Side-chain changes in a minibinder against a Clostridium phage protein

The target was a phage protein from Clostridium, or possibly one domain of it: MKQAVIALLTITINRYSEIDAHILSQKDVINDLTNILDYIEDFKEKSIEQSITSNALEIMRLKKYIKELEDENKRLKEGRIYV

The starting design was a minibinder of 63 residues: SRLERFRRYRKVIEYKFDRIIERLKELGDEDLDEIIEQVETLKEAQEKIQDEREEAIEEEEEQ

Folding the sequences together gives this model.
């Protein structure tokens, strides 16, 4: 979600705008930028993962519904043997 | 040397900023234009800090 990327960048920008930004080592800055870049790249993969998760939940719901129909079908068979 | 290592890490910082800006622009979302500009401003602010630190290290190694 792009709003999460904007939020992460906004938080980082605000932290670096404070006077305490001068105490950050080069390694601290590199780590922060690497985390941001990884998050942006993971955003593309997470969009695919979110689709997979949503499909998995829908499959679970459909399996429950199929089972309900199968149980109803069994009851109808037991009651409607002759026609 | 210390100065050589500092300059290498400085180049990494510049690369990471440039990569972030590039990736945001590739998304092609106009809603990101403002945050992209803010990241570019942050990059400039960080380069100023790195200039100051590098100058201090140069003075130490010239002593």
């Amino acid at each position: 979600m792009k709003q999460a990327v904007i939020a992460l960048l906004t938080i980082t920008i605000n932290r670096y705008s404070e006077i305490d930004a001068h105490i950050l080592s080069q390694k601290d800055v590199i780590n922060d930028l690497t985390n941001i870049l990884d998050y942006i790249e993971d955003f593309k993969e997470k969009s695919i993962e979110q689709s997979i998760t949503s499909n998995a939940l829908e499959i679970m719901r459909l399996k429950k519904y199929i089972k309900e129909l199968e149980d109803e079908n069994k009851r109808l068979k037991e009651g409607r043997i002759y026609v | 040397s210390r100065l050589e290592r500092f300059r290498r890490y400085r180049k990494v910082i510049e690369y990471k900023f440039d990569r972030i800006i590039e990736r945001l622009k590739e998304l092609g979302d106009e809603d990101l234009d403002e945050i992209i500009e803010q990241v570019e401003t942050l990059k400039e602010a960080q380069e100023k800090i790195q200039d100051e630190r590098e100058e201090a290290i140069e003075e130490e190694e010239e002593q």

The site was mostly helical and largely hydrophobic. The binder's first helix lay along target residues Gln26, Ile30, Leu33 and Leu37, reaching the charged pair Glu41 and Lys44. Its second helix covered target Ile6, Leu9, Ile13 and Tyr16, and the connecting loop sat beside target Lys2.

All structures and binding outcomes were computed from modelled interfaces, and none was measured. Each design made one change to the best sequence so far, called the reference, and was compared with it.

The first design, L32F, was a predicted improvement on the reference. Near the start of the binder's second helix, Leu32 had touched only target Ile6, whereas the phenylalanine also reached Lys2 and Val5. The larger ring probably covered more of this patch, including the nonpolar stem of the lysine. Phe32 was carried forward.

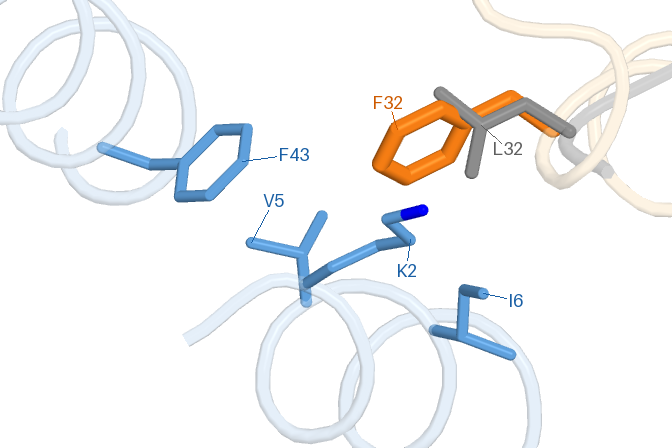
The L32F change beside target Lys2, Val5, Ile6 and Phe43, with the old side chain gray, the new one orange and target residues blue. Each close-up shows one of several predicted models, with close polar atoms joined by dashes; the description keeps to bonds found in a majority of the models.

D29V gave what was expected to be a worse binder. Asp29, in the binder's loop, had formed a salt bridge with target Lys2. Valine only grazed that lysine, and binder Phe32 also lost touch with target Val5. Removing the negative charge was the likely cost, and the aspartate stayed.

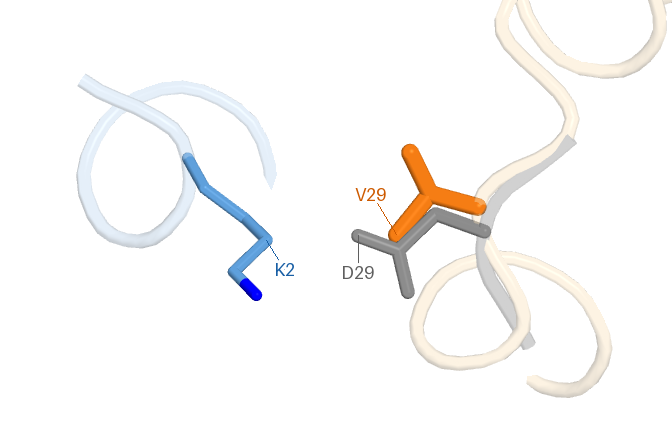
The D29V change beside target Lys2.

The F32H change was predicted to hurt binding. Histidine kept the contact with target Ile6 but gave up Lys2 and Val5, and the salt bridges from binder Asp29 and Asp31 to Lys2 disappeared too. A smaller, more polar ring seemed a poorer match for this patch, and phenylalanine may also have helped hold the lysine near its acidic partners.

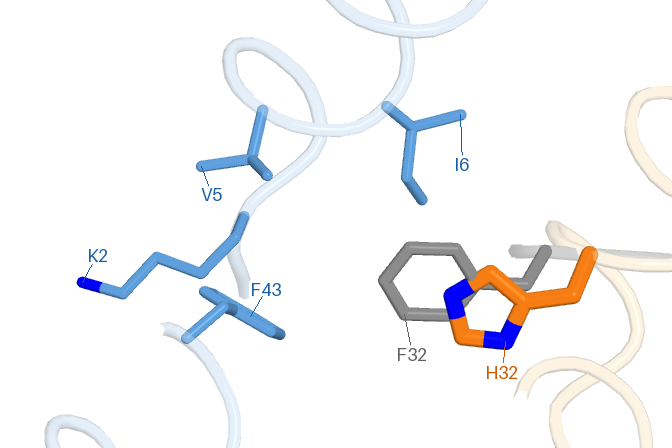
The F32H change with target Lys2, Val5, Ile6 and Phe43.

The D29A variant was modelled as binding the target less well. Alanine, like valine, lost the salt bridge and scarcely reached target Lys2. Because alanine is small and unbranched, the result pointed to the missing carboxylate more than to any crowding of the loop by valine.

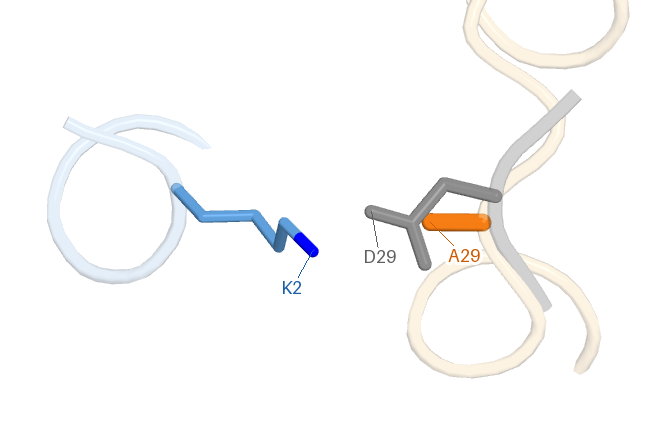
The D29A change next to target Lys2.

Q38V was a predicted regression from the reference. Gln38, on the binder's second helix, had made only glancing contact with target Ile13, and valine settled against it. That added hydrophobic contact looked favorable, so the contacts did not explain the outcome. Gln38 was retained.

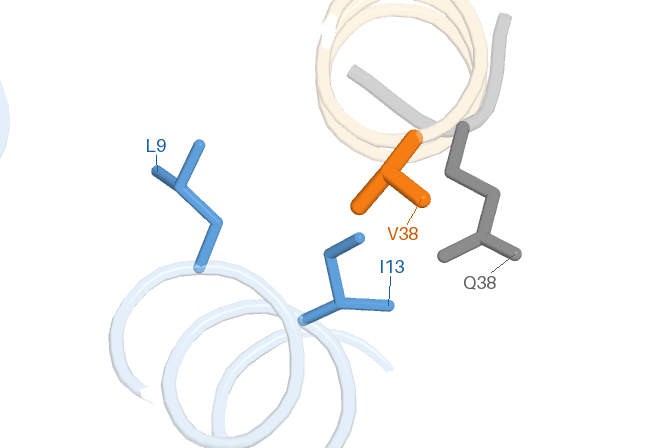
The Q38V change with target Leu9 and Ile13.

With Q46W, the prediction was a weaker binder. Gln46, farther along the second helix, had rested against target Tyr16, while tryptophan left it and merely brushed Val29. Binder Gln50 also lost its hydrogen bond to target Gln26. Binder Lys16 gained contacts with target Ile30, Thr34 and Leu37, but these apparently could not make up for a bulky ring that fitted poorly.

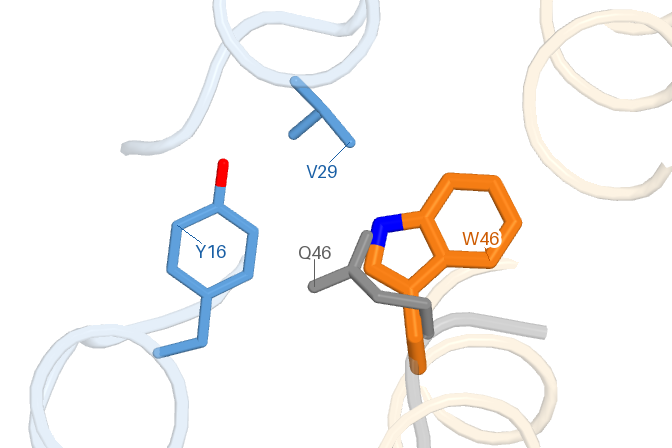
The Q46W change with target Tyr16 and Val29.

The I49E change was computed to be neutral for binding. Binder Ile49 had leaned on target His22, and glutamate lay against neighboring Ala21 instead. This end of the second helix seemed to tolerate a charge in place of a hydrophobic group. As with any tie, the reference stayed as it was.

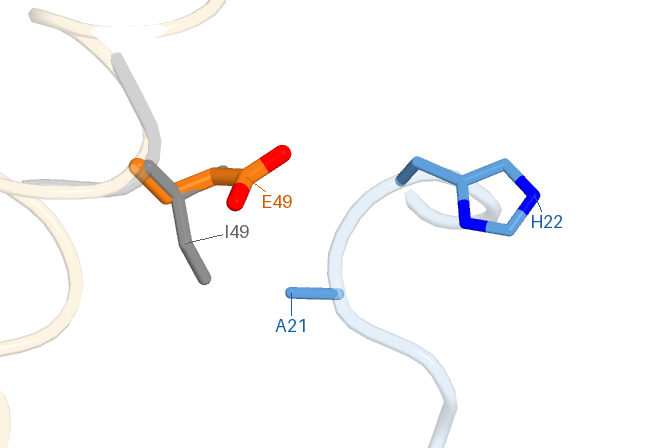
The I49E change near target Ala21 and His22.

The D29T variant was predicted to bind the target more weakly. Threonine offered the loop a hydroxyl group but no charge, and it hardly met target Lys2. Valine, alanine and threonine had now all fallen short, which suggested that polarity alone could not replace the salt bridge.

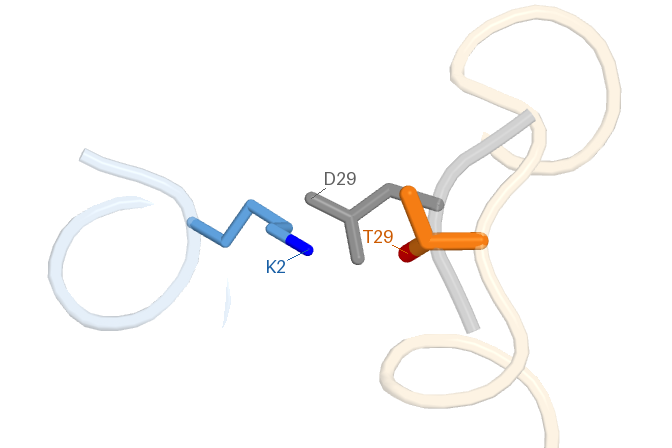
The D29T change beside target Lys2.

F32Y was a computed step down from the reference. Tyrosine touched target Lys2, Val5 and Ile6 just as phenylalanine had, but a salt bridge between binder Glu26 and target Lys44 was lost. Either that loss or the cost of placing a hydroxyl in a nonpolar patch could have been responsible. The latter reading also fitted the result with histidine.

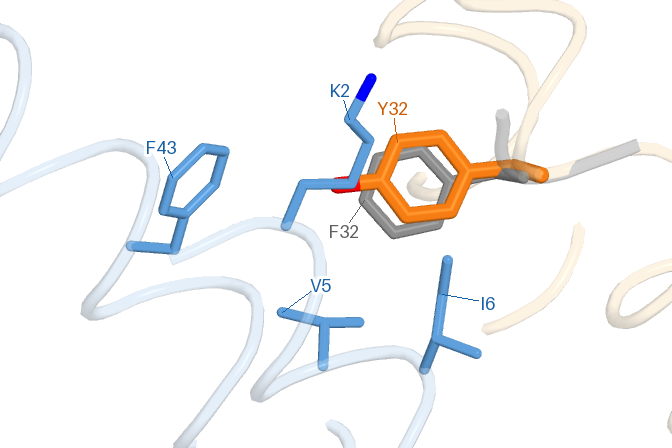
The F32Y change among target Lys2, Val5, Ile6 and Phe43.

L42F yielded what was expected to be a better binder. In the middle of the second helix, both leucine and phenylalanine lay against target Ile13 and Tyr16. The broader ring plausibly filled that space more fully and gave the tyrosine an aromatic partner. Binder Val39 also regained a contact with target Leu9 that had been present at the start. The new reference carried Phe32 and Phe42.

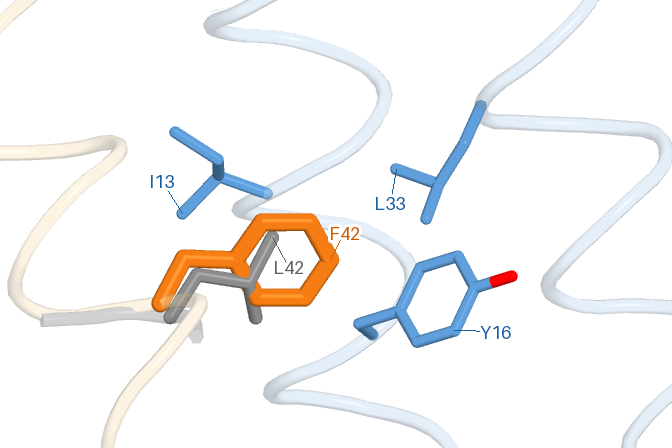
The L42F change with target Ile13, Tyr16 and Leu33.

The Y9F change made no clear difference to predicted binding. On the binder's first helix, either ring contacted target Gln26, Lys27 and Ile30. The hydroxyl therefore appeared to contribute little, and Tyr9 remained.

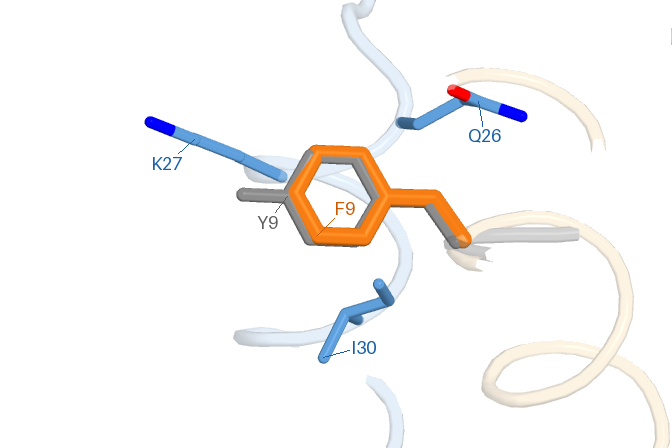
The Y9F change beside target Gln26, Lys27 and Ile30.

The R23I variant was predicted to bind the target better. Arg23, late in the binder's first helix, had formed a salt bridge with target Glu41 but also sat close to the positive charge of target Lys44. Isoleucine gave up the bridge and nestled against Ile40, Glu41 and Lys44. Elsewhere, binder Lys16 gained contact with target Ile30 and Thr34, including a hydrogen bond to the threonine. Better packing and relief from repulsion probably outweighed the lost ion pair. Ile23 joined the two phenylalanines in the reference.

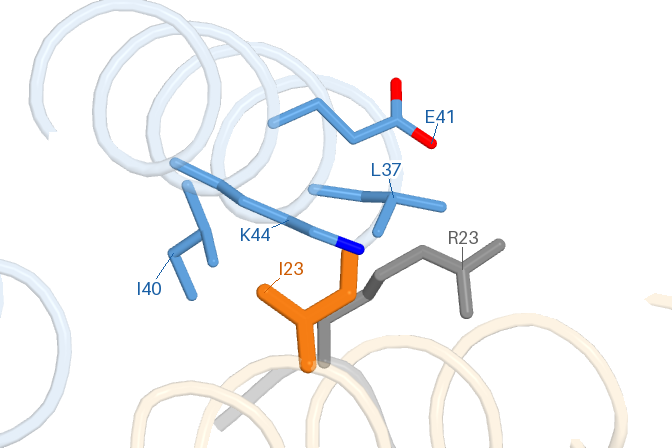
The R23I change with target Leu37, Ile40, Glu41 and Lys44.

I49L came out level with the reference in the predictions. Binder Ile49 now touched target Ala21, and leucine did the same. The branching of the side chain seemed unimportant here, in keeping with the earlier tolerance of glutamate.

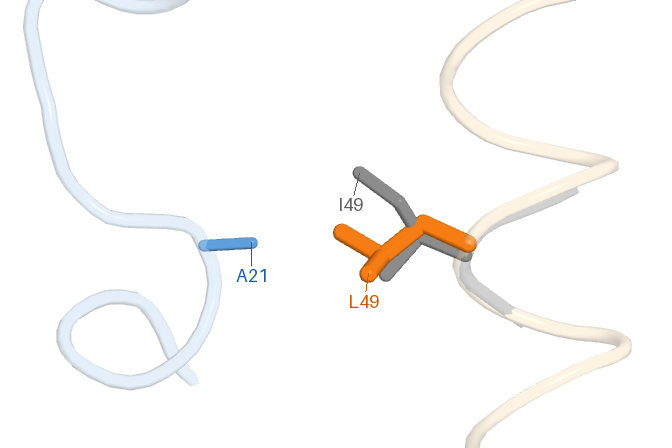
The I49L change next to target Ala21.

E52I was expected to be a neutral change. Neither side chain at this second-helix position made lasting contact with the target, so the new hydrophobic group presumably had nothing to cover. Binder Lys16 lost its contact with target Ile30 at no evident cost.

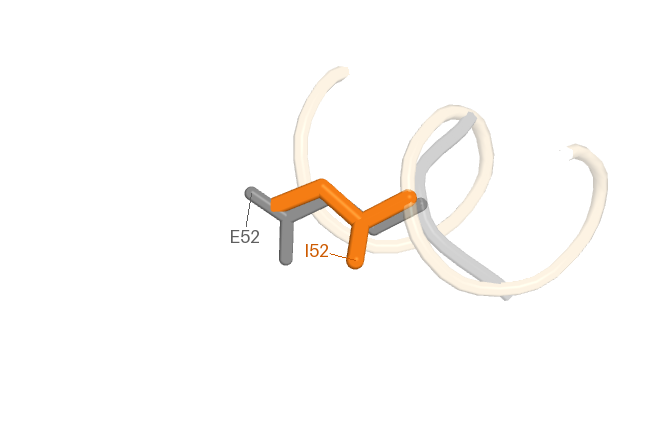
The E52I change, with no target residue near enough to draw.

The D31E change left modelled binding about where it was. At the start of the second helix, both acids lay against target Lys2 and formed a salt bridge with it. With the charge preserved, the extra methylene group was apparently easy to accommodate. Asp31 stayed.

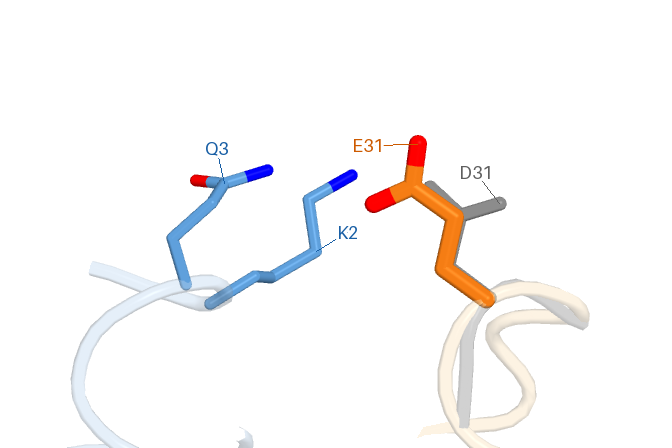
The D31E change beside target Lys2 and Gln3.

The I13N variant was computed to bind the target worse. Ile13, on the binder's first helix, had sat against target Gln26, Val29 and Ile30. Asparagine still touched Val29 and Ile30, and it formed hydrogen bonds to Gln26 and to the backbone of Gln26 and Ile30. However, binder Phe6 lost its backbone hydrogen bond with target Gln26, and binder Lys16 left Ile30. Farther along, binder Ile20 traded target Ile36 for Leu9 and Ile40, and binder Arg19 gained a salt bridge to Glu41. A buried amide must shed its bound water, and the new bonds probably did not repay that cost.

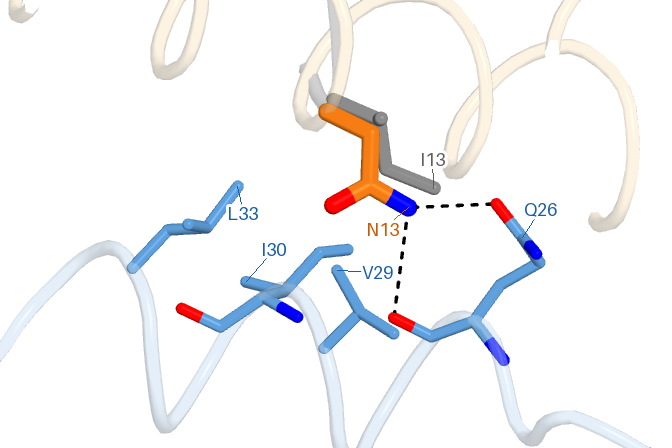
The I13N change with target Gln26, Val29, Ile30 and Leu33.

I35D was a predicted setback relative to the reference. Aspartate still met target Leu9 from the second helix, as isoleucine had, but binder Val39 lost its hold on that leucine. Binder Ile49, Glu52 and Arg53 picked up contacts with target His22 without rescuing the design. The likely penalty was a charge pressed against a hydrophobic side chain.

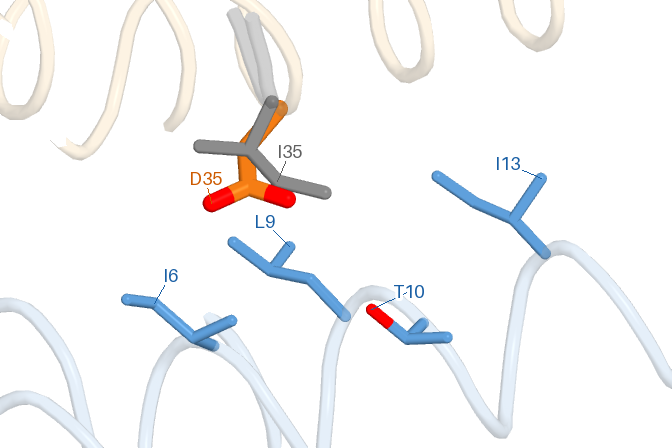
The I35D change among target Ile6, Leu9, Thr10 and Ile13.

Y9N gave a binder expected to be about as good as the reference. Asparagine lost the tyrosine's contact with target Lys27, kept those with Gln26 and Ile30, and added a hydrogen bond to Gln26. The gain may have balanced the loss, and an aromatic ring did not appear essential at this position.

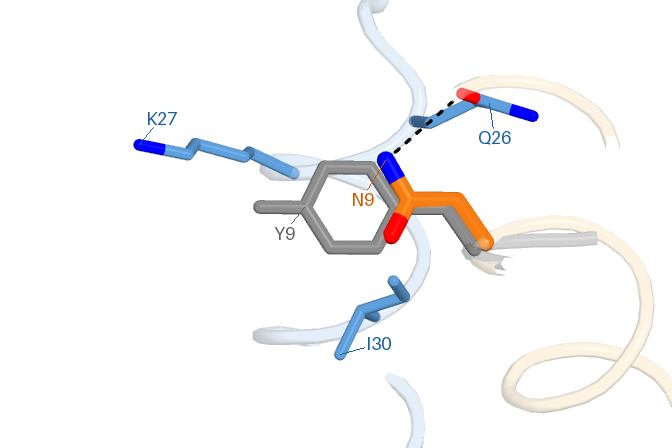
The Y9N change beside target Gln26, Lys27 and Ile30.

The best design overall combined L32F, L42F and R23I: SRLERFRRYRKVIEYKFDRIIEILKELGDEDFDEIIEQVETFKEAQEKIQDEREEAIEEEEEQ

It was predicted to bind far better than the starting design, and its interface was modelled with confidence. In this complex, binder Phe32 also reached target Phe43.

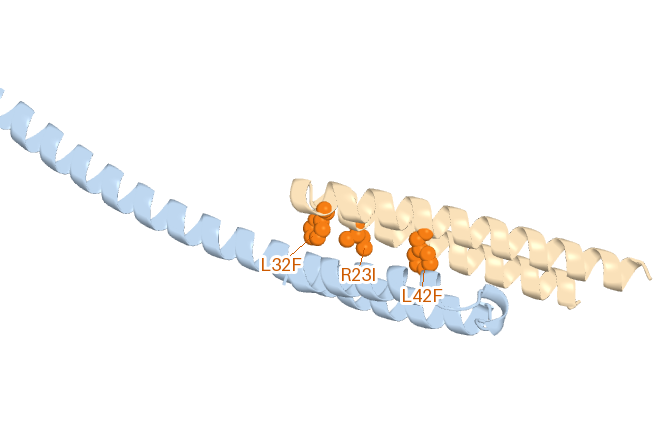
The whole final complex, with the target pale blue, the binder pale orange and the side chains changed by R23I, L32F and L42F as orange spheres.

Taken together, the predictions favored a hydrophobic face spanning both binder helices. They preferred phenylalanine at position 32, against target Lys2, Val5 and Ile6, and at position 42, against target Ile13 and Tyr16. Isoleucine suited position 23 beside target Ile40 and Lys44, position 13 beside Val29 and Ile30, and position 35 beside Leu9. Around target Lys2 they favored negative charge, with aspartate at binder position 29 and either acid at 31. Binder positions 9, 49 and 52 tolerated the replacements tried.

The changes to avoid, by the same predictions, were an uncharged residue at binder position 29, a more polar ring at 32, a polar or charged group in place of isoleucine at 13 or 35, and the replacement of glutamine by valine at 38 or by tryptophan at 46. Added hydrophobic character was no guarantee of a gain, and it seemed to pay only where the side chain fitted the target surface beside it.